# Reading a minibinder interface, mutation by mutation

The target is a bacterial DUF6884 domain-containing protein.

Target sequence: MSAHHRVYLVSCVSQKTPYPNRAGDLYVSPLFRKARAYVLKSGSPWFILSAEHGLVHPDDVLDPYEKTLNNMRAAERRAWAEKVQYQMETMLPDADEIVLFAGQRYREYIESWLRRRFASVQVPMRGLQIGKQLQWLSENEPC

Starting binder sequence: DVAYWEAVLRGQEERLAAMQRRIAQLDPGSAKAIFLQESYDYLARIYRLTQRFYEAARRAAAQ

A model of the two together, with the target as the first chain:
């Protein structure tokens, strides 16, 4: 039996504050802010998937950065995912379910690792375009 | 606020200690040890930045 029902993983987007900020406040896109509002309402632990730093605790202060997985080759994305896997071993609490609010490039090399470690992995917004993702986050409540 | 940043600092100290213990258990030069050392070094830098935010919060509370 786990300490938590769910843990949320949220990928960053490119738009950031121009100054250092806690990671949970660093990203300013509407999509990120709605996902943050959703996960904060849940009361569940959440973490950020950063192209620069891998897995990030939302209270850690980060400098703004320009790196994205979109600019990486597949080998670089696999190396990133390997780093993230090691971070998850140390940082993620026990949970029944992982919920990913993350694009395909962020999920592609970590999702299988997560499914081996957790009973359930959900990707609620898989395949949705941005407007539908925003709608999903507005219309749904975390359990 | 002061209590918030103090709690963040204490959590980071625990994470740094846990990473150090985990790294000590790994084969030196293994990929896992290398990636965790990089994560440790970065968290140590974050910790120093967080101390600045804490000090700013303390100054604001003192006026």
């Amino acid at each position: 039996m786990s300490a938590h029902h769910r843990v949320y993983l949220v990928s960053c987007v490119s738009q950031k504050t121009p100054y250092p900020n806690r990671a949970g406040d660093l990203y300013v896109s509407p999509l990120f802010r709605k996902a943050r509002a959703y996960v904060l309402k849940s009361g569940s632990p959440w973490f950020i998937l950063s192209a620069e730093h891998g897995l990030v605790h939302p209270d850690d202060v980060l400098d703004p950065y320009e790196k994205t997985l979109n600019n990486m080759r597949a080998a670089e994305r696999r190396a990133w995912a390997e780093k993230v896997q090691y971070q998850m071993e140390t940082m993620l609490p026990d949970a029944d379910e992982i919920v990913l609010f993350a694009g395909q490039r962020y999920r592609e090399y970590i999702e299988s690792w997560l499914r081996r470690r957790f009973a359930s992995v959900q990707v609620p917004m898989r395949g949705l375009q941005i407007g539908k993702q925003l709608q999903w986050l507005s219309e749904n409540e975390p359990c | 606020d002061v209590a918030y940043w103090e709690a963040v600092l204490r959590g980071q100290e625990e994470r740094l200690a846990a990473m150090q213990r985990r790294i000590a258990q790994l084969d030196p030069g293994s990929a896992k040890a290398i990636f965790l050392q990089e994560s440790y070094d970065y968290l140590a830098r974050i910790y120093r930045l967080t101390q600045r935010f804490y000090e700013a919060a303390r100054r604001a509370a003192a006026q």

All structures and binding effects here are computed predictions, and experiments might show something different.

## Contacts along the two binder helices

Round 1. The binder's A31, in helix 2, only grazes target E82 and Y86. What does A31R do?

Prediction: The modelled interaction gets stronger, and this variant becomes the reference, the design on which further mutations are made. R31 forms a salt bridge with target E82, probably because its long, positive side chain reaches a carboxylate that alanine cannot pair with.

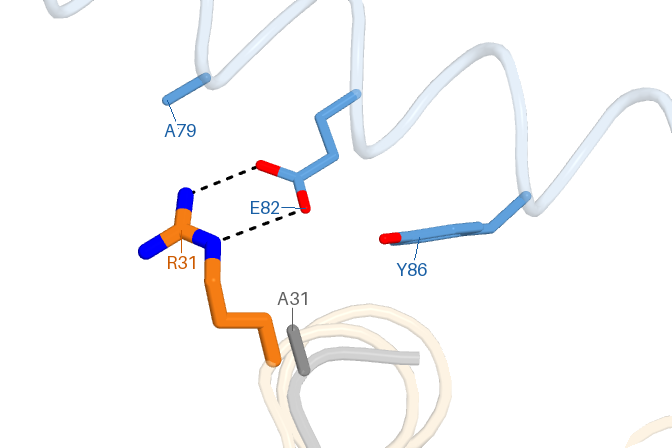
A31R is shown with the old side chain in gray, the new one in orange, and target A79, E82 and Y86 in blue. In every panel, a dashed line is a polar contact in that particular model; the text follows the consensus of the predictions, so the two can differ.

Round 2. In the reference, binder R22 on helix 1 lightly brushes target T90. How does R22K compare?

Prediction: Predicted binding is essentially unchanged, so arginine stays. K22 rests against T90, but trading one flexible, positive side chain for another seems to matter little here.

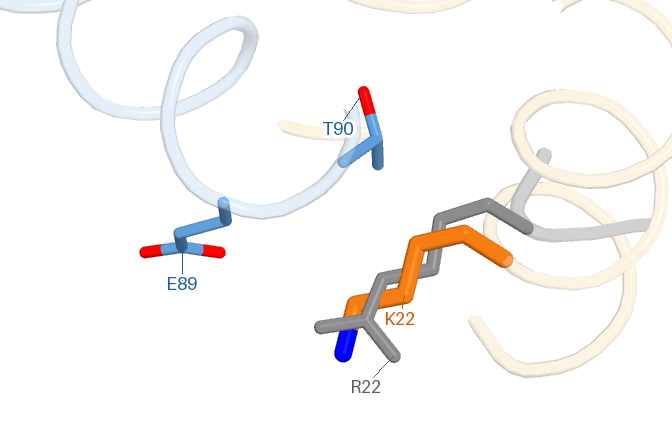
R22K is shown beside target E89 and T90.

Round 3. Binder R31 pairs with target E82. What follows from R31H?

Prediction: Predicted affinity is lower, and R31 is kept. H31 makes only glancing contact with target E82 and Y86. Histidine is shorter and mostly uncharged at neutral pH, so the missing salt bridge is the likely cost.

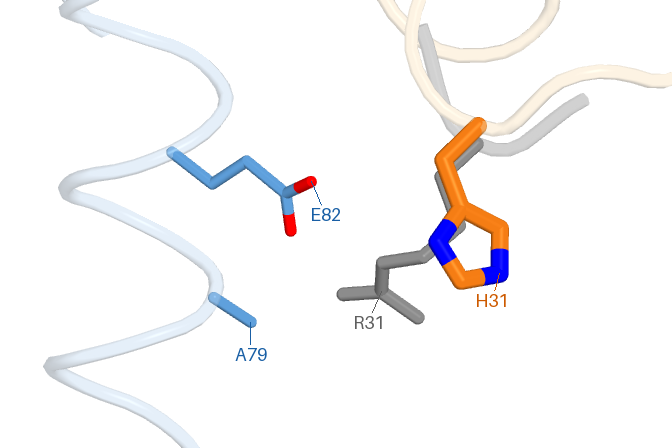
R31H is shown with target A79 and E82.

Round 4. Binder Y4, early in helix 1, hydrogen-bonds to the target's R22 and D59 and also lies against D59. How does Y4I fare?

Prediction: It ranks worse, and tyrosine stays. I4 has no lasting contact with the target, presumably because it lacks both the reach of the ring and its hydrogen-bonding hydroxyl.

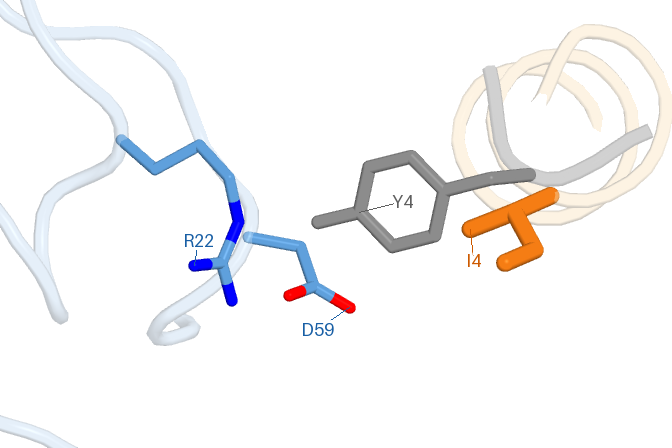
Y4I appears next to target R22 and D59.

Round 5. On helix 2, binder F53 sits against V61 in a target loop. What is the effect of F53L?

Prediction: Predicted binding is improved, and L53 joins R31 in the reference. The smaller leucine only skims V61, so the contacts do not explain the gain.

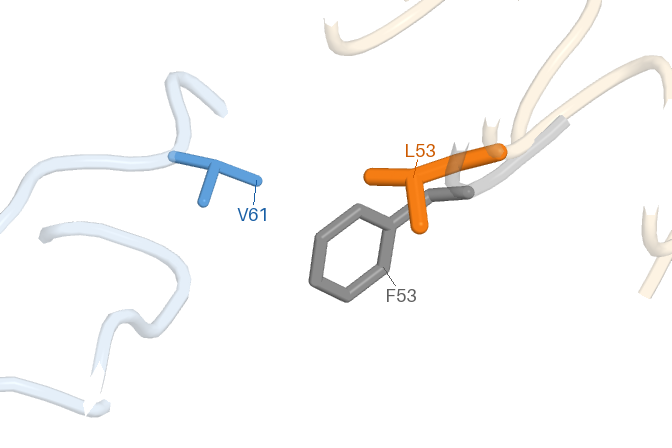
F53L is shown with target V61.

Round 6. Binder A18, in helix 1, makes marginal contact with target T90. What happens with A18W?

Prediction: The modelled interaction gets much weaker, and alanine is retained. W18 presses against T90, while the hydrogen bond from binder S39 to target Q87 disappears. The bulky indole may shift how the helices sit on the target, adding a local contact at the expense of the wider fit.

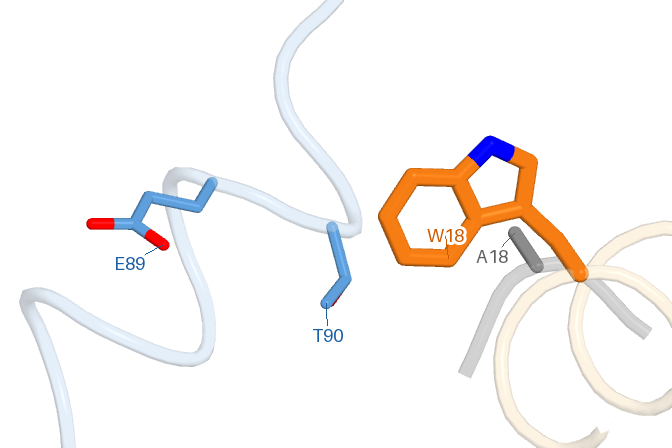
A18W is drawn alongside target E89 and T90.

## The target's H53 loop and Y86 helix

Round 7. Binder Y42, in helix 2, hydrogen-bonds to target H53 and lies against both H53 and L62. What does Y42D bring?

Prediction: Predicted affinity is higher, and D42 enters the reference. Aspartate keeps the hydrogen bond and close contact with H53. Elsewhere, binder R22, I46 and L53 gain packing against target T90, L62 and V61 respectively, while binder R15 loses its packing against target H57. A compact carboxylate may suit the histidine and let the helices settle differently.

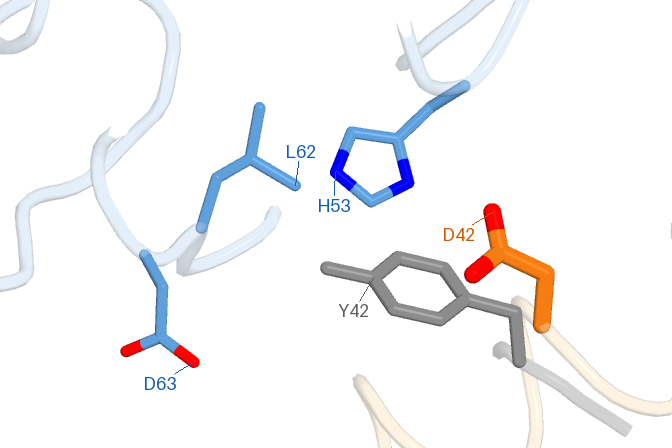
Y42D is shown among target H53, L62 and D63.

Round 8. Binder L53 now rests on target V61. How does L53H compare?

Prediction: The two rank about equally, and leucine stays. The binder's new histidine also contacts V61, and binder I46, L49 and T50 gain packing against target H53, L62 and V61 respectively. Added contacts, then, need not raise predicted affinity.

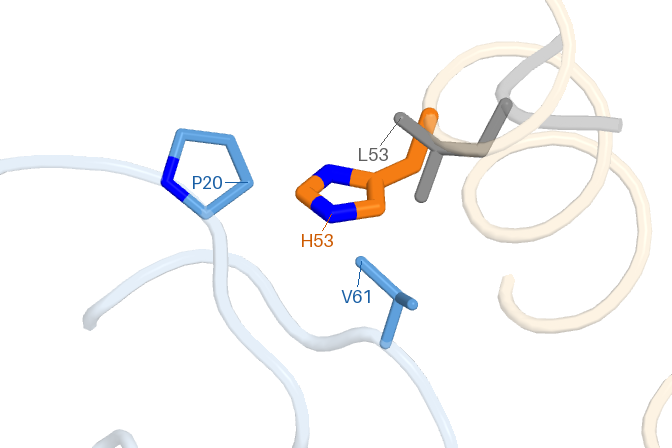
L53H is shown near target P20 and V61.

Round 9. The ring of binder F35, in helix 2, lies across A79, E82, K83 and Y86 on a target helix. What comes of F35L?

Prediction: Predicted binding is about the same, and F35 remains. Leucine keeps the contacts with E82 and Y86, which suggests that a smaller hydrophobic side chain covers enough of this patch.

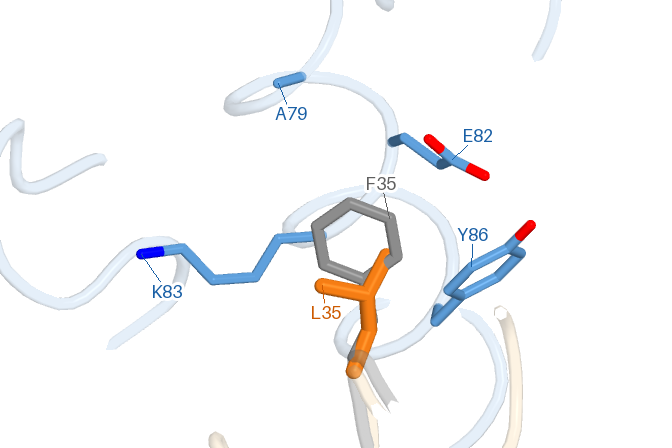
F35L appears with target A79, E82, K83 and Y86.

Round 10. Binder R15, in helix 1, forms a salt bridge with target D60 and leans on target M91. What does R15E do?

Prediction: The variant ranks far worse and is set aside. It cannot be placed reliably on the target, so its contacts are unknown. A plausible cause is that glutamate puts a negative charge near D60, turning attraction into repulsion.

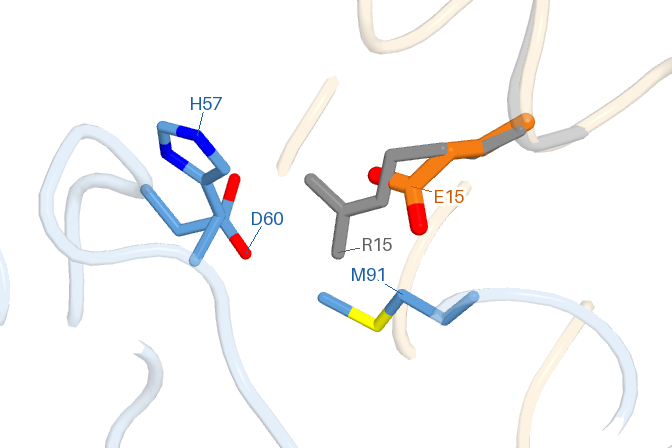
R15E is overlaid on the reference's pose, with target H57, D60 and M91.

Round 11. Binder D42 touches target H53 and hydrogen-bonds to it. How does D42L fare?

Prediction: Predicted binding is sharply reduced, so D42 is kept. Leucine still contacts H53, but its side chain cannot hydrogen-bond. Because leucine and aspartate have similar shapes, the loss probably reflects polarity more than size.

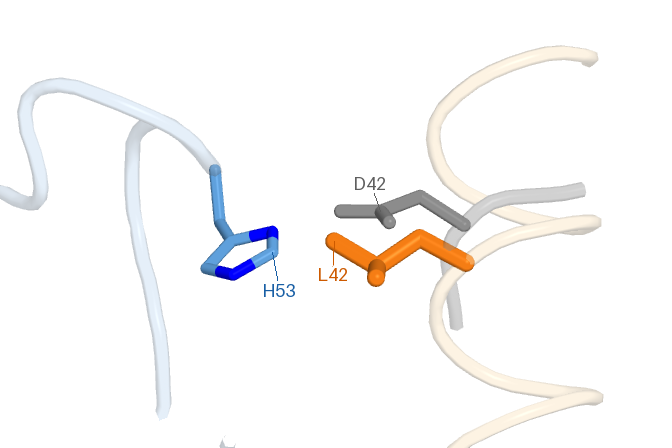
D42L is shown with target H53.

Round 12. Starting again from binder D42 and its hydrogen bond to target H53, what happens with D42T?

Prediction: The modelled interaction gets weaker, and aspartate stays. T42 lies against H53 without a hydrogen bond. Being small and polar is apparently not enough: the carboxylate's charge or geometry seems to count.

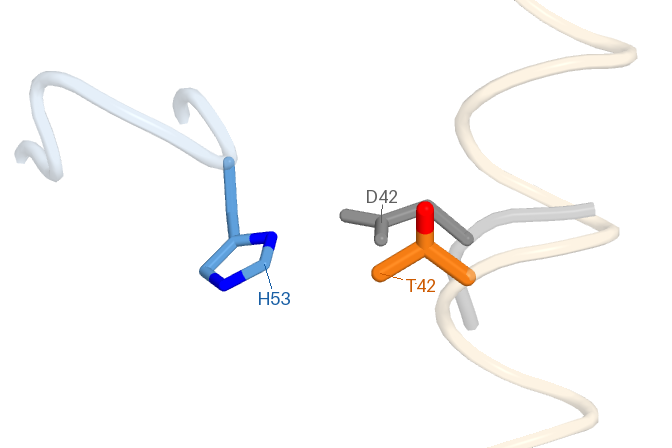
D42T is drawn beside target H53.

Round 13. Binder I46, in helix 2, nestles against target D60 and L62. What is the effect of I46F?

Prediction: Predicted affinity holds roughly level, and I46 is retained. The ring keeps both contacts and also reaches target H53, V56 and V61. Binder E38 gains a salt bridge with target K83 and binder L49 meets target L62, while binder R22 loses its packing against target T90. The loop seems to accommodate a larger side chain without rewarding it.

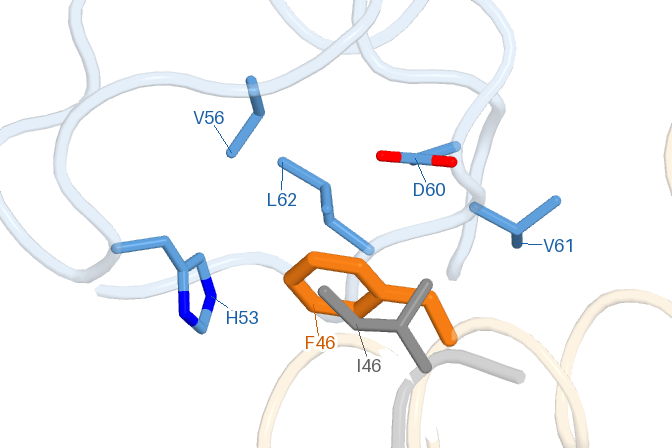
I46F is shown among target H53, V56, D60, V61 and L62.

## Around target E89, D60 and T90

Round 14. Binder K32, in helix 2, lies along target Y86 and forms a salt bridge with target E89. What follows from K32L?

Prediction: Predicted affinity is much lower, and lysine stays. L32 keeps the Y86 contact but loses the salt bridge. Binder R22 also stops packing against target T90, and binder S39 loses its hydrogen bond to target Q87. The charge pair may help align the binder along this whole stretch of helix.

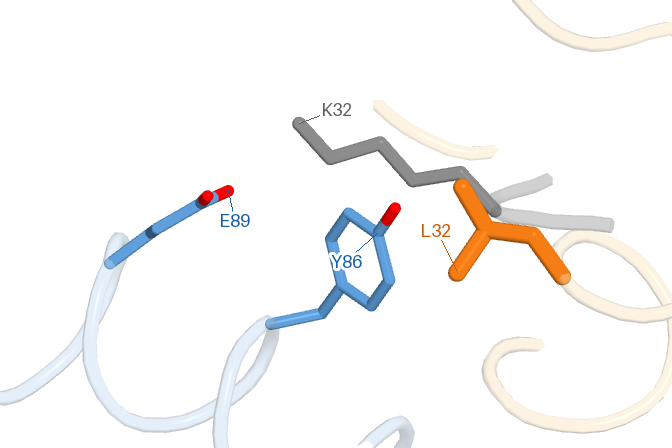
K32L appears with target Y86 and E89.

Round 15. Binder R15 pairs with target D60 and contacts target M91. How does R15G compare?

Prediction: Predicted binding is reduced, and R15 is kept. Glycine makes no persistent target contact, and the packing between binder R22 and target T90 is lost. The missing salt bridge is a likely cause, and glycine may also loosen the helix. The penalty is smaller than for R15E, consistent with removing a charge costing less than reversing it.

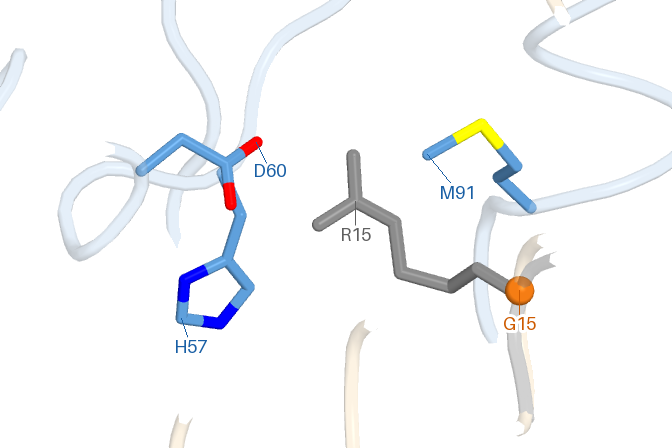
R15G is shown with target H57, D60 and M91.

Round 16. Binder R22 rests against target T90. What does R22S do?

Prediction: The modelled interaction is about as strong as before, and the reference stands. Serine scarcely reaches T90. Together with R22K, this suggests that the contact contributes little.

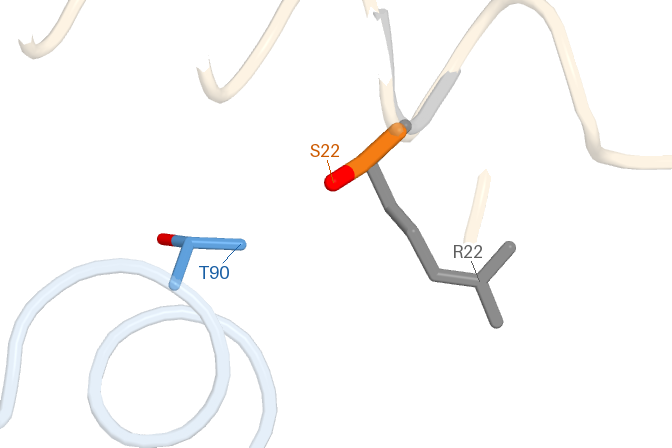
R22S is shown next to target T90.

## The interface as a whole

The best design in the series carries A31R, Y42D and F53L, and its predicted binding ranks far above that of the starting binder.

Final binder sequence: DVAYWEAVLRGQEERLAAMQRRIAQLDPGSRKAIFLQESYDDLARIYRLTQRLYEAARRAAAQ

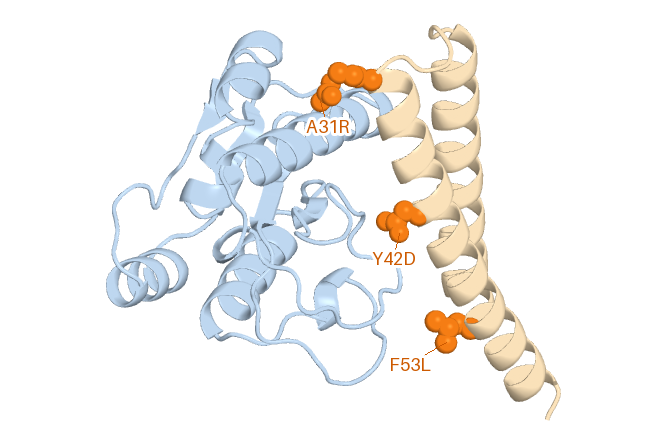
The final complex is shown with the target in pale blue, the binder in pale orange, and the side chains that differ from the start as orange spheres.

The predictions favor long, positive binder side chains facing the target's acidic residues: R15 for D60, R31 for E82 and K32 for E89. They also favor particular hydrogen-bond partners, with tyrosine at binder position 4 for target R22 and D59, and aspartate at position 42 for target H53. The bond from binder S39 to target Q87 disappears in two variants with much lower predicted affinity, although its own contribution is never isolated.

Hydrophobic packing allows more choice. Phenylalanine and leucine serve about equally at binder position 35 against the target's Y86 helix, as do isoleucine and phenylalanine at position 46 against the loop. At position 53, by target V61, leucine is preferred to phenylalanine, and histidine does about as well as leucine. Binder position 22 accepts arginine, lysine or serine.

The predictions argue against a negative charge or glycine at binder position 15, a bulky tryptophan at 18, and replacements that give up the salt bridges or hydrogen bonds at 4, 31, 32 and 42. On this target, they reward matched charges and hydrogen bonds more consistently than extra packing.